The binder in this design covers an acidic, mostly helical face of acyl carrier protein. Leucine, valine and methionine side chains form a greasy strip there, bordered by aspartates and glutamates, with a short loop alongside. Every structure and binding outcome below comes from computation, with nothing measured in a lab.

Target sequence: MEVFEEVRDVVVEQLSVAPDAVKIDSKIIEDLGADSLDVVELVMALEEKFGIEIPDSEAEKLISIKDVVTYIENLNKNK

Starting design, a 91-residue minibinder: SLLMEAALLFVLFLRELEMGLDKNAYERMREGSRKILREYEGSDVMEAIEEIARIALRAARKISKAESREEARRYVLEAIREVREVLRRNQ

Co-folded model of the target and the binder:
Amino acid sequence: MEVFEEVRDVVVEQLSVAPDAVKIDSKIIEDLGADSLDVVELVMALEEKFGIEIPDSEAEKLISIKDVVTYIENLNKNK
Amino acid sequence: SLLMEAALLFVLFLRELEMGLDKNAYERMREGSRKILREYEGSDVMEAIEEIARIALRAARKISKAESREEARRYVLEAIREVREVLRRNQ
Repeated sequence: MEVFEEVRDVVVEQLSVAPDAVKIDSKIIEDLGADSLDVVELVMALEEKFGIEIPDSEAEKLISIKDVVTYIENLNKNK
Repeated sequence: SLLMEAALLFVLFLRELEMGLDKNAYERMREGSRKILREYEGSDVMEAIEEIARIALRAARKISKAESREEARRYVLEAIREVREVLRRNQ
């Protein structure tokens, strides 16, 4: 939930979407209107926000907001 | 589109070079760009792909001289903006 709110803030800023359009099950390209370069920029913004590195092999698996939140939460647990 | 596909290949390669703070980024981009350009040889968007390659080469040279991840990251973001302009002109 708290990670979700932080992710939502980044998504709203990067994709210029309304906060209430961003739901846990929202698909970044299909539902939020991102193109492939928007996804790259979003990943870079997430890395900066959370102080992490997201390899391209992991980034390609991040289809939905849930995927992003789960990835970040798992990094926090596995430290 | 073929042009977006090529753009993504160059941008993701720049990301890899930025993440490693690779001092050999320019030479690696020179090698990588030749392989990518060969893949798209003869396409109707080849001139645009070549322009994107030049953008990537300039960015890779800046990355090779960058003193921090933050500096290298800025060069990747600048390159993405230039690539988007090429895409806009070719839609």

The binder meets this face with its first and fourth helices. Each variant is compared with the parent, the best design so far, and substitutions always refer to the binder.

## Variant 1: two arginines in helix 4

R73->P + R84->L ranks lower than the starting design, with no reliable placement on the target. In the parent, R73 forms a salt bridge with target E47 and hydrogen-bonds to the backbone of target M44, while R84 pairs with target D35, D38 and E41. Neither replacement can make these polar contacts, and proline may also distort the helix.

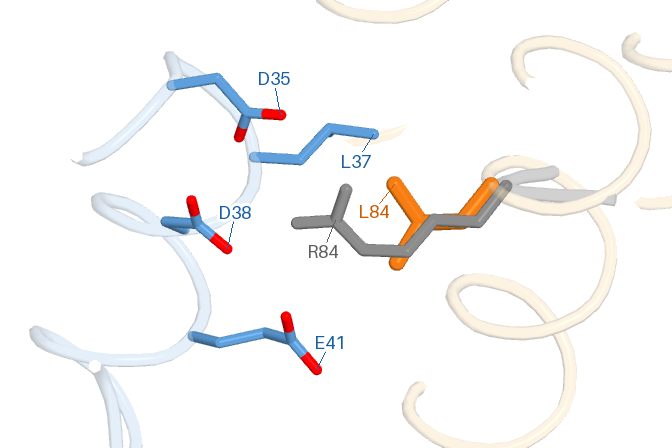
R84->L on the parent's pose near target D35, L37, D38 and E41, with the old side chain gray, the new one orange and target residues blue. These views use one predicted model apiece and draw its polar contacts as dashes; the text goes by what most predictions agree on, which may be fewer bonds.

## Variant 2: arginine to lysine

With R15->K + R73->K, predicted binding is worse and the pose uncertain. The parent's R15 lies against target V40 and M44, pairs with target E47 and hydrogen-bonds to the target's I54 backbone. Lysine keeps the charge, so arginine's reach and branched, hydrogen-bonding tip may matter at one or both sites.

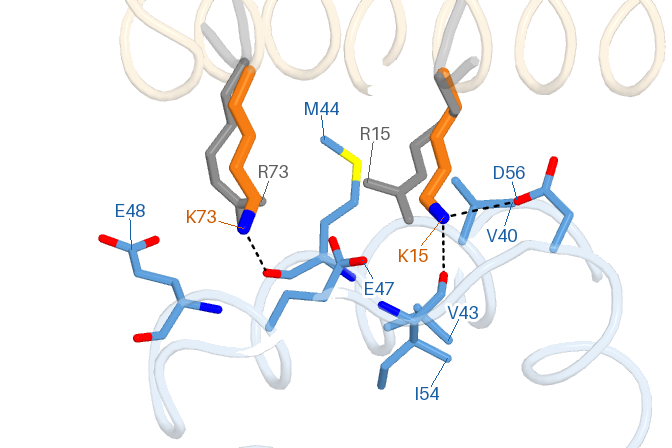
R15->K + R73->K beside target V40, V43, M44, E47, E48, I54 and D56.

## Variant 3: an extra methylene

V83->I ranks far lower, and no dependable complex emerges. V83 only grazes target L37 in the parent, a contact that does not explain so large a drop.

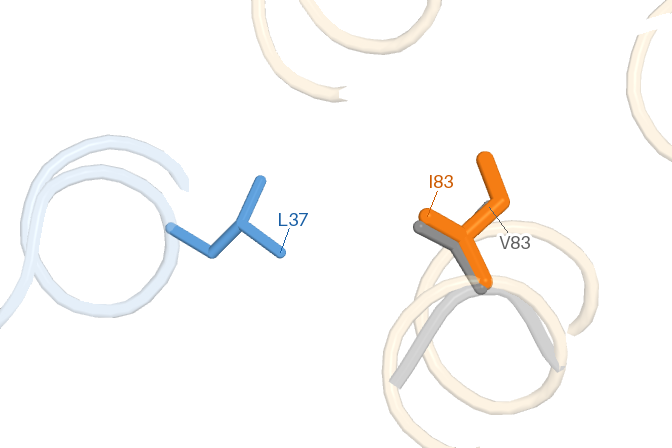
V83->I on the parent's pose, next to target L37.

## Variant 4: a tyrosine and two asparagines

L12->Y + R73->N + R84->N is predicted to bind much worse, without a clear docking position. L12 just brushes target V40 and D56. The likelier cost is that short, neutral asparagines cannot supply the arginines' salt bridges, though the tyrosine may contribute.

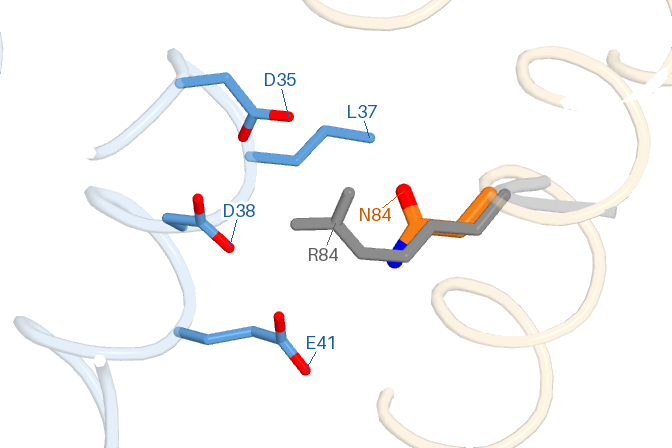
R84->N on the parent's pose, facing target D35, L37, D38 and E41.

## Variant 5: charges in helix 1, valine in helix 4

The combination L8->E + L12->K + I80->V ranks lower and leaves the binder's position unresolved. In the parent, L8 rests on target S36 and I80 on target E41. Glutamate brings negative charge toward an acidic surface and valine fills less space, and either could be unfavorable.

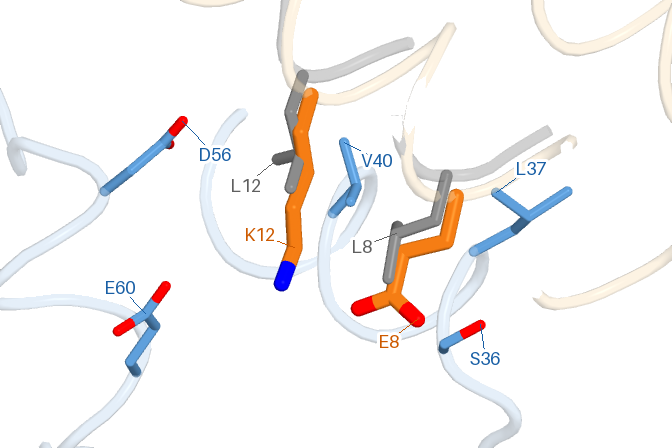
L8->E + L12->K near target S36, L37, V40, D56 and E60.

## Variant 6: a charge reversal and a hydroxyl

Predicted binding is worse for R15->E + V76->T, whose pose is unreliable. Glutamate would probably repel target E47, which R15 attracts. Threonine matches valine's shape but puts a polar group where V76 meets the nonpolar target M44.

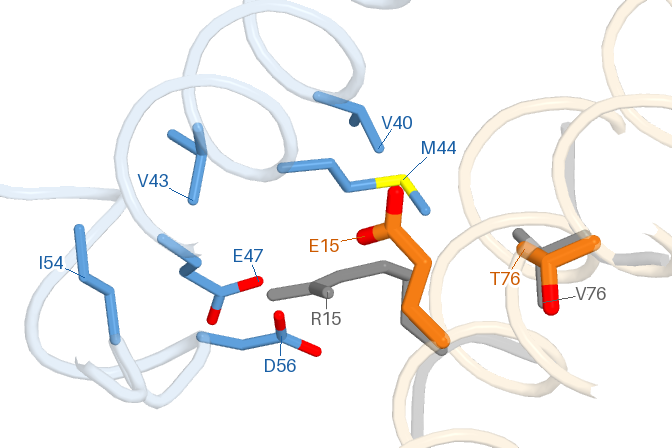
R15->E + V76->T on the parent's pose, with target V40, V43, M44, E47, I54 and D56.

## Variant 7: a ring at position 8

L8->Y alone ranks far lower, with no convincing fit to the target. A rigid aromatic ring may be hard to accommodate where leucine sits against target S36.

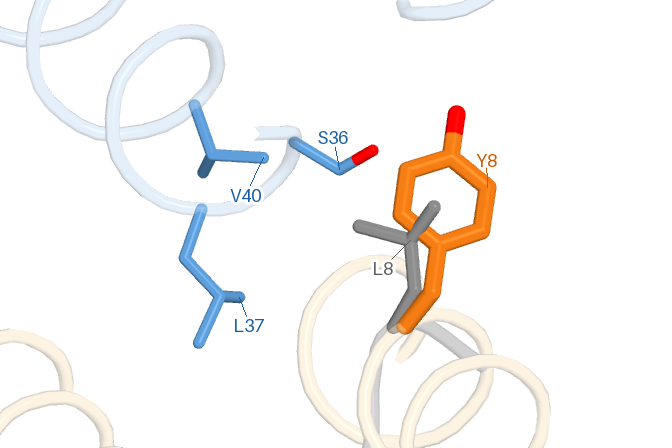
L8->Y on the parent's pose, by target S36, L37 and V40.

## Variant 8: positions 12, 19 and 80

L12->N + M19->W + I80->R is expected to bind much worse, and its docking is uncertain. Bulky tryptophan replaces the flexible M19 that leans on target E53, and two hydrophobic residues turn polar. Arginine might seem a natural partner for target E41, which I80 touches, but any benefit is hidden in this combination.

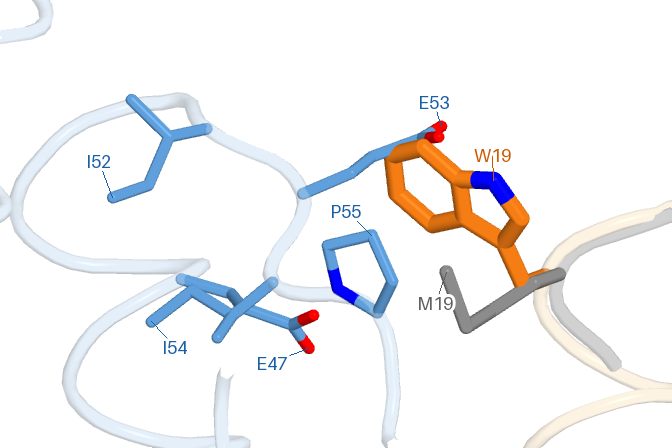
M19->W on the parent's pose, beside target E47, I52, E53, I54 and P55.

## Variant 9: an isoleucine and two glutamines

L8->I + R15->Q + I80->Q ranks lower, with no settled pose. Glutamine can hydrogen-bond but cannot reproduce R15's salt bridge to target E47. The other substitutions change the side chains facing target S36 and E41, so the cause may be shared.

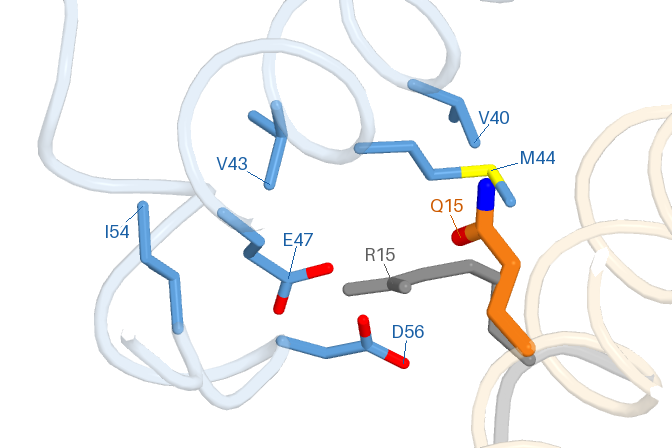
R15->Q on the parent's pose, near target V40, V43, M44, E47, I54 and D56.

## Variant 10: a glycine and two loop changes

For M19->G + K23->R + E67->D, the ranking is far lower and the complex poorly defined. Binder loop residues K23 and E67 have no steady target contact in the parent. Glycine removes the side chain touching target E53 and tends to loosen helices, making it a plausible but unproven cause.

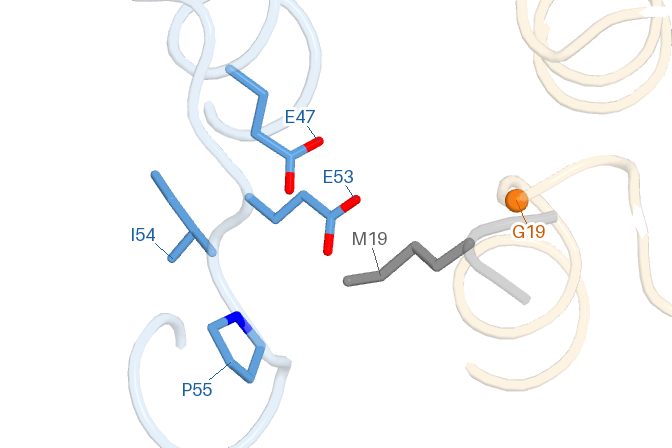
M19->G on the parent's pose, opposite target E47, E53, I54 and P55.

## Variant 11: smaller side chains

L12->A + R15->S is predicted to bind worse and cannot be placed with confidence. Both substitutions trim side chains near target V40, and serine is probably too short to reach R15's polar partners, target E47 and I54.

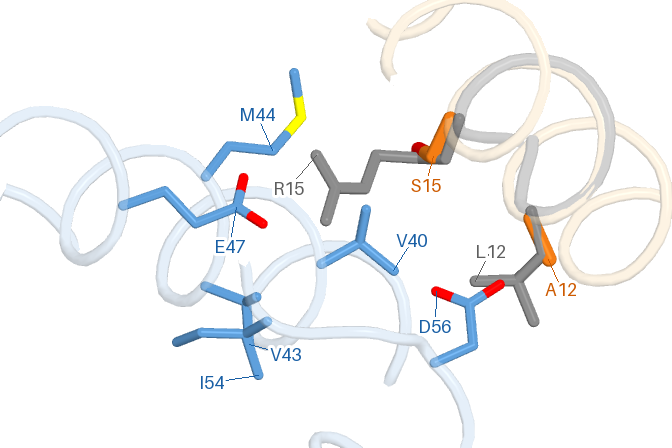
L12->A + R15->S on the parent's pose, with target V40, V43, M44, E47, I54 and D56.

## Variant 12: hydrophobic substitutions in helix 4

L77->I + R84->F ranks far lower, and no trustworthy pose results. Phenylalanine might cover target L37 as R84 does, but offers no charge to the surrounding acids. Isoleucine also changes the shape that L77 presents to target M44.

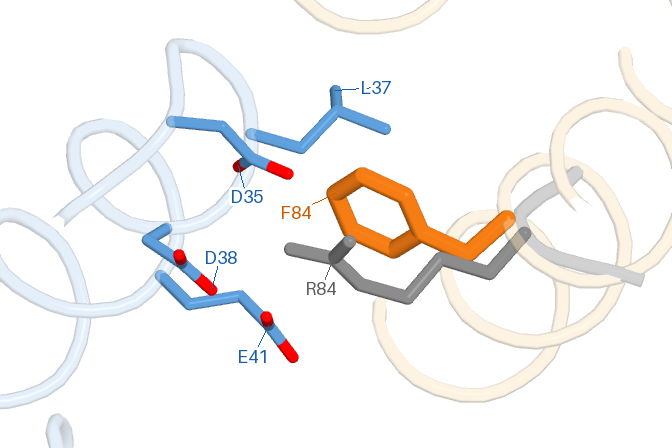
R84->F on the parent's pose, among target D35, L37, D38 and E41.

## Variant 13: positions 11, 15 and 77

The prediction for V11->H + R15->W + L77->N is worse binding, in a doubtful orientation. V11 and L77 contact target L37 and M44, respectively, and polar replacements probably suit those greasy partners less well. Tryptophan also gives up R15's charge.

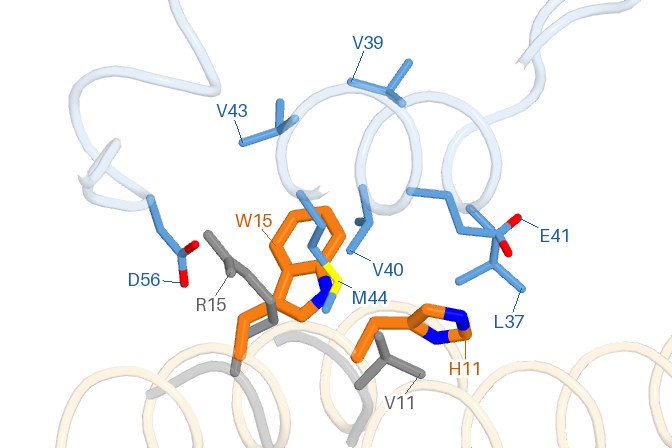
V11->H + R15->W on the parent's pose, near target L37, V39, V40, E41, V43, M44 and D56.

## Variant 14: a shorter acid in helix 3

E47->D ranks higher and becomes the new parent. This is the binder's own position 47, where neither residue makes steady contact with the target, so the contacts leave the gain unexplained.

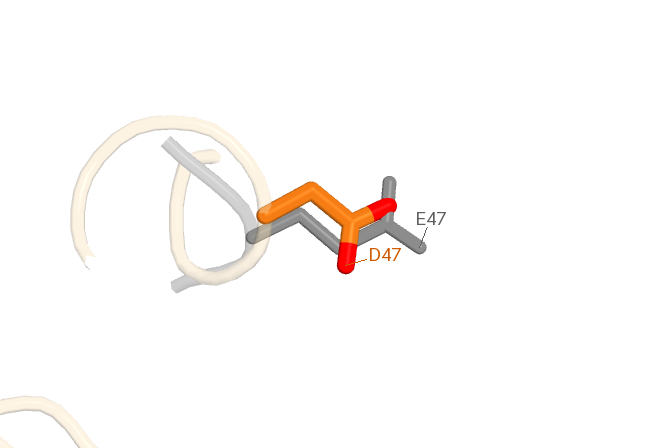
E47->D in the binder, with no target residue close enough to draw.

## Variant 15: three changes along helix 1

Added to that parent, L9->R + E18->M + M19->R is predicted to bind better, and all three are carried forward. M19 only skims target E47 and the E53 to P55 loop in this parent, whereas R19 forms a salt bridge with target D56. M18 reaches target M44, which E18 does not, and position 9 stays out of contact.

Elsewhere, binder R15 gains a salt bridge to target D56 but loses its packing on V40. R73 pairs with target E48, R69 stops packing against target E53, and a like-charge encounter between binder E70 and target E48 disappears. Better charge matching is a reasonable inference, though no single substitution can take the credit.

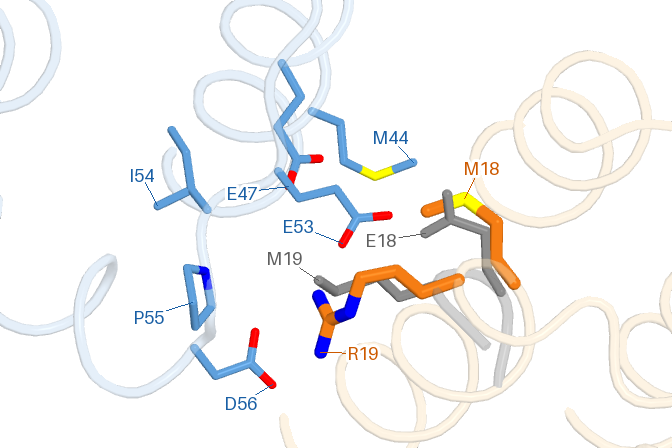
E18->M + M19->R beside target M44, E47, E53, I54, P55 and D56.

## Variant 16: positions 61 and 83

R61->E + V83->I ranks higher, and the pair joins the parent. Position 61 has no steady target contact either way, and I83 grazes target L37 just as valine does. Binder R19 gains a hydrogen bond to the target's I54 backbone, which may help. V83->I alone ranks far lower in the starting design, so its effect may depend on the surrounding sequence, or R61->E may outweigh it.

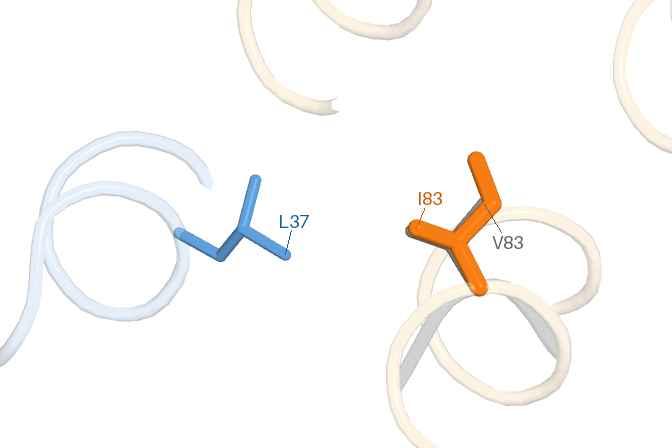
V83->I next to target L37.

## Variant 17: positions 8, 12 and 73

L8->R + L12->I + R73->F is predicted to bind far worse and is not kept. R8 still rests on target S36, and I12 sits more closely against target V40. F73 preserves packing on target M44 and E48 but loses arginine's hydrogen bond to the M44 backbone and its salt bridge to E48.

Binder I80 picks up contact with target M44, but L77 loses it. Binder M4 leaves target L37, and binder E16 approaches the like-charged target D56. Lost polar contacts and shifted packing probably both contribute.

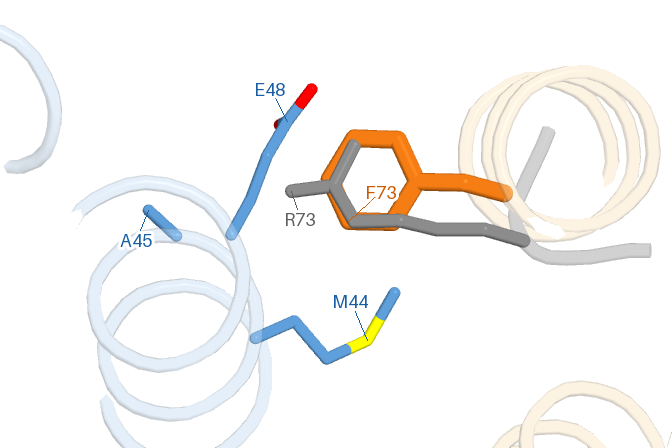
R73->F against target M44, A45 and E48.

## The final design

Variant 16 is the best overall, ranking far higher than the start with a confidently predicted interface. It carries L9->R + E18->M + M19->R + E47->D + R61->E + V83->I.

Final sequence: SLLMEAALRFVLFLRELMRGLDKNAYERMREGSRKILREYEGSDVMDAIEEIARIALRAAEKISKAESREEARRYVLEAIREIREVLRRNQ

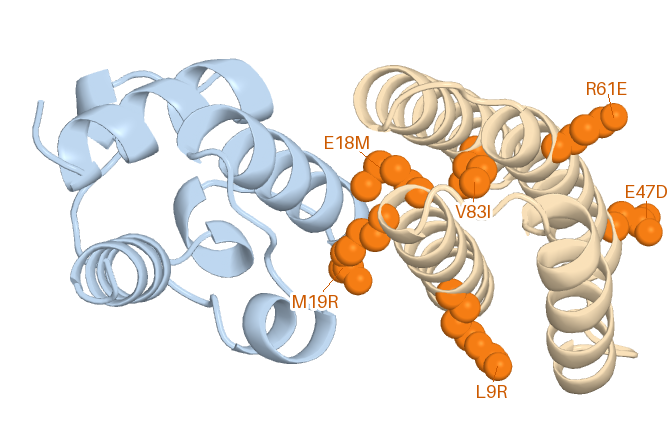
The whole final complex, with the target pale blue, the binder pale orange and side chains that differ from the start as orange spheres.

## What this target wants

The predictions favor a hydrophobic center ringed by arginines. Binder M4, L8 and V11 cover the target's D35 to V40 stretch, V76 and L77 cover target M44, and I80 lies against target E41. Medium-sized nonpolar side chains appear to suit these positions.

Around them, binder R15 pairs with target E47 and D56, R19 with E53 and D56, R69 with E53, R73 with E48, and R84 with D35, D38 and E41. R15, R19 and R73 also hydrogen-bond to the target's backbone, so long side chains that combine positive charge with hydrogen-bond donors look best.

The predictions argue against replacing R15, R73 or R84, putting tyrosine at position 8, or making the center polar. Most of those changes appear only in combinations, so the overall pattern is firmer than the case for any one residue.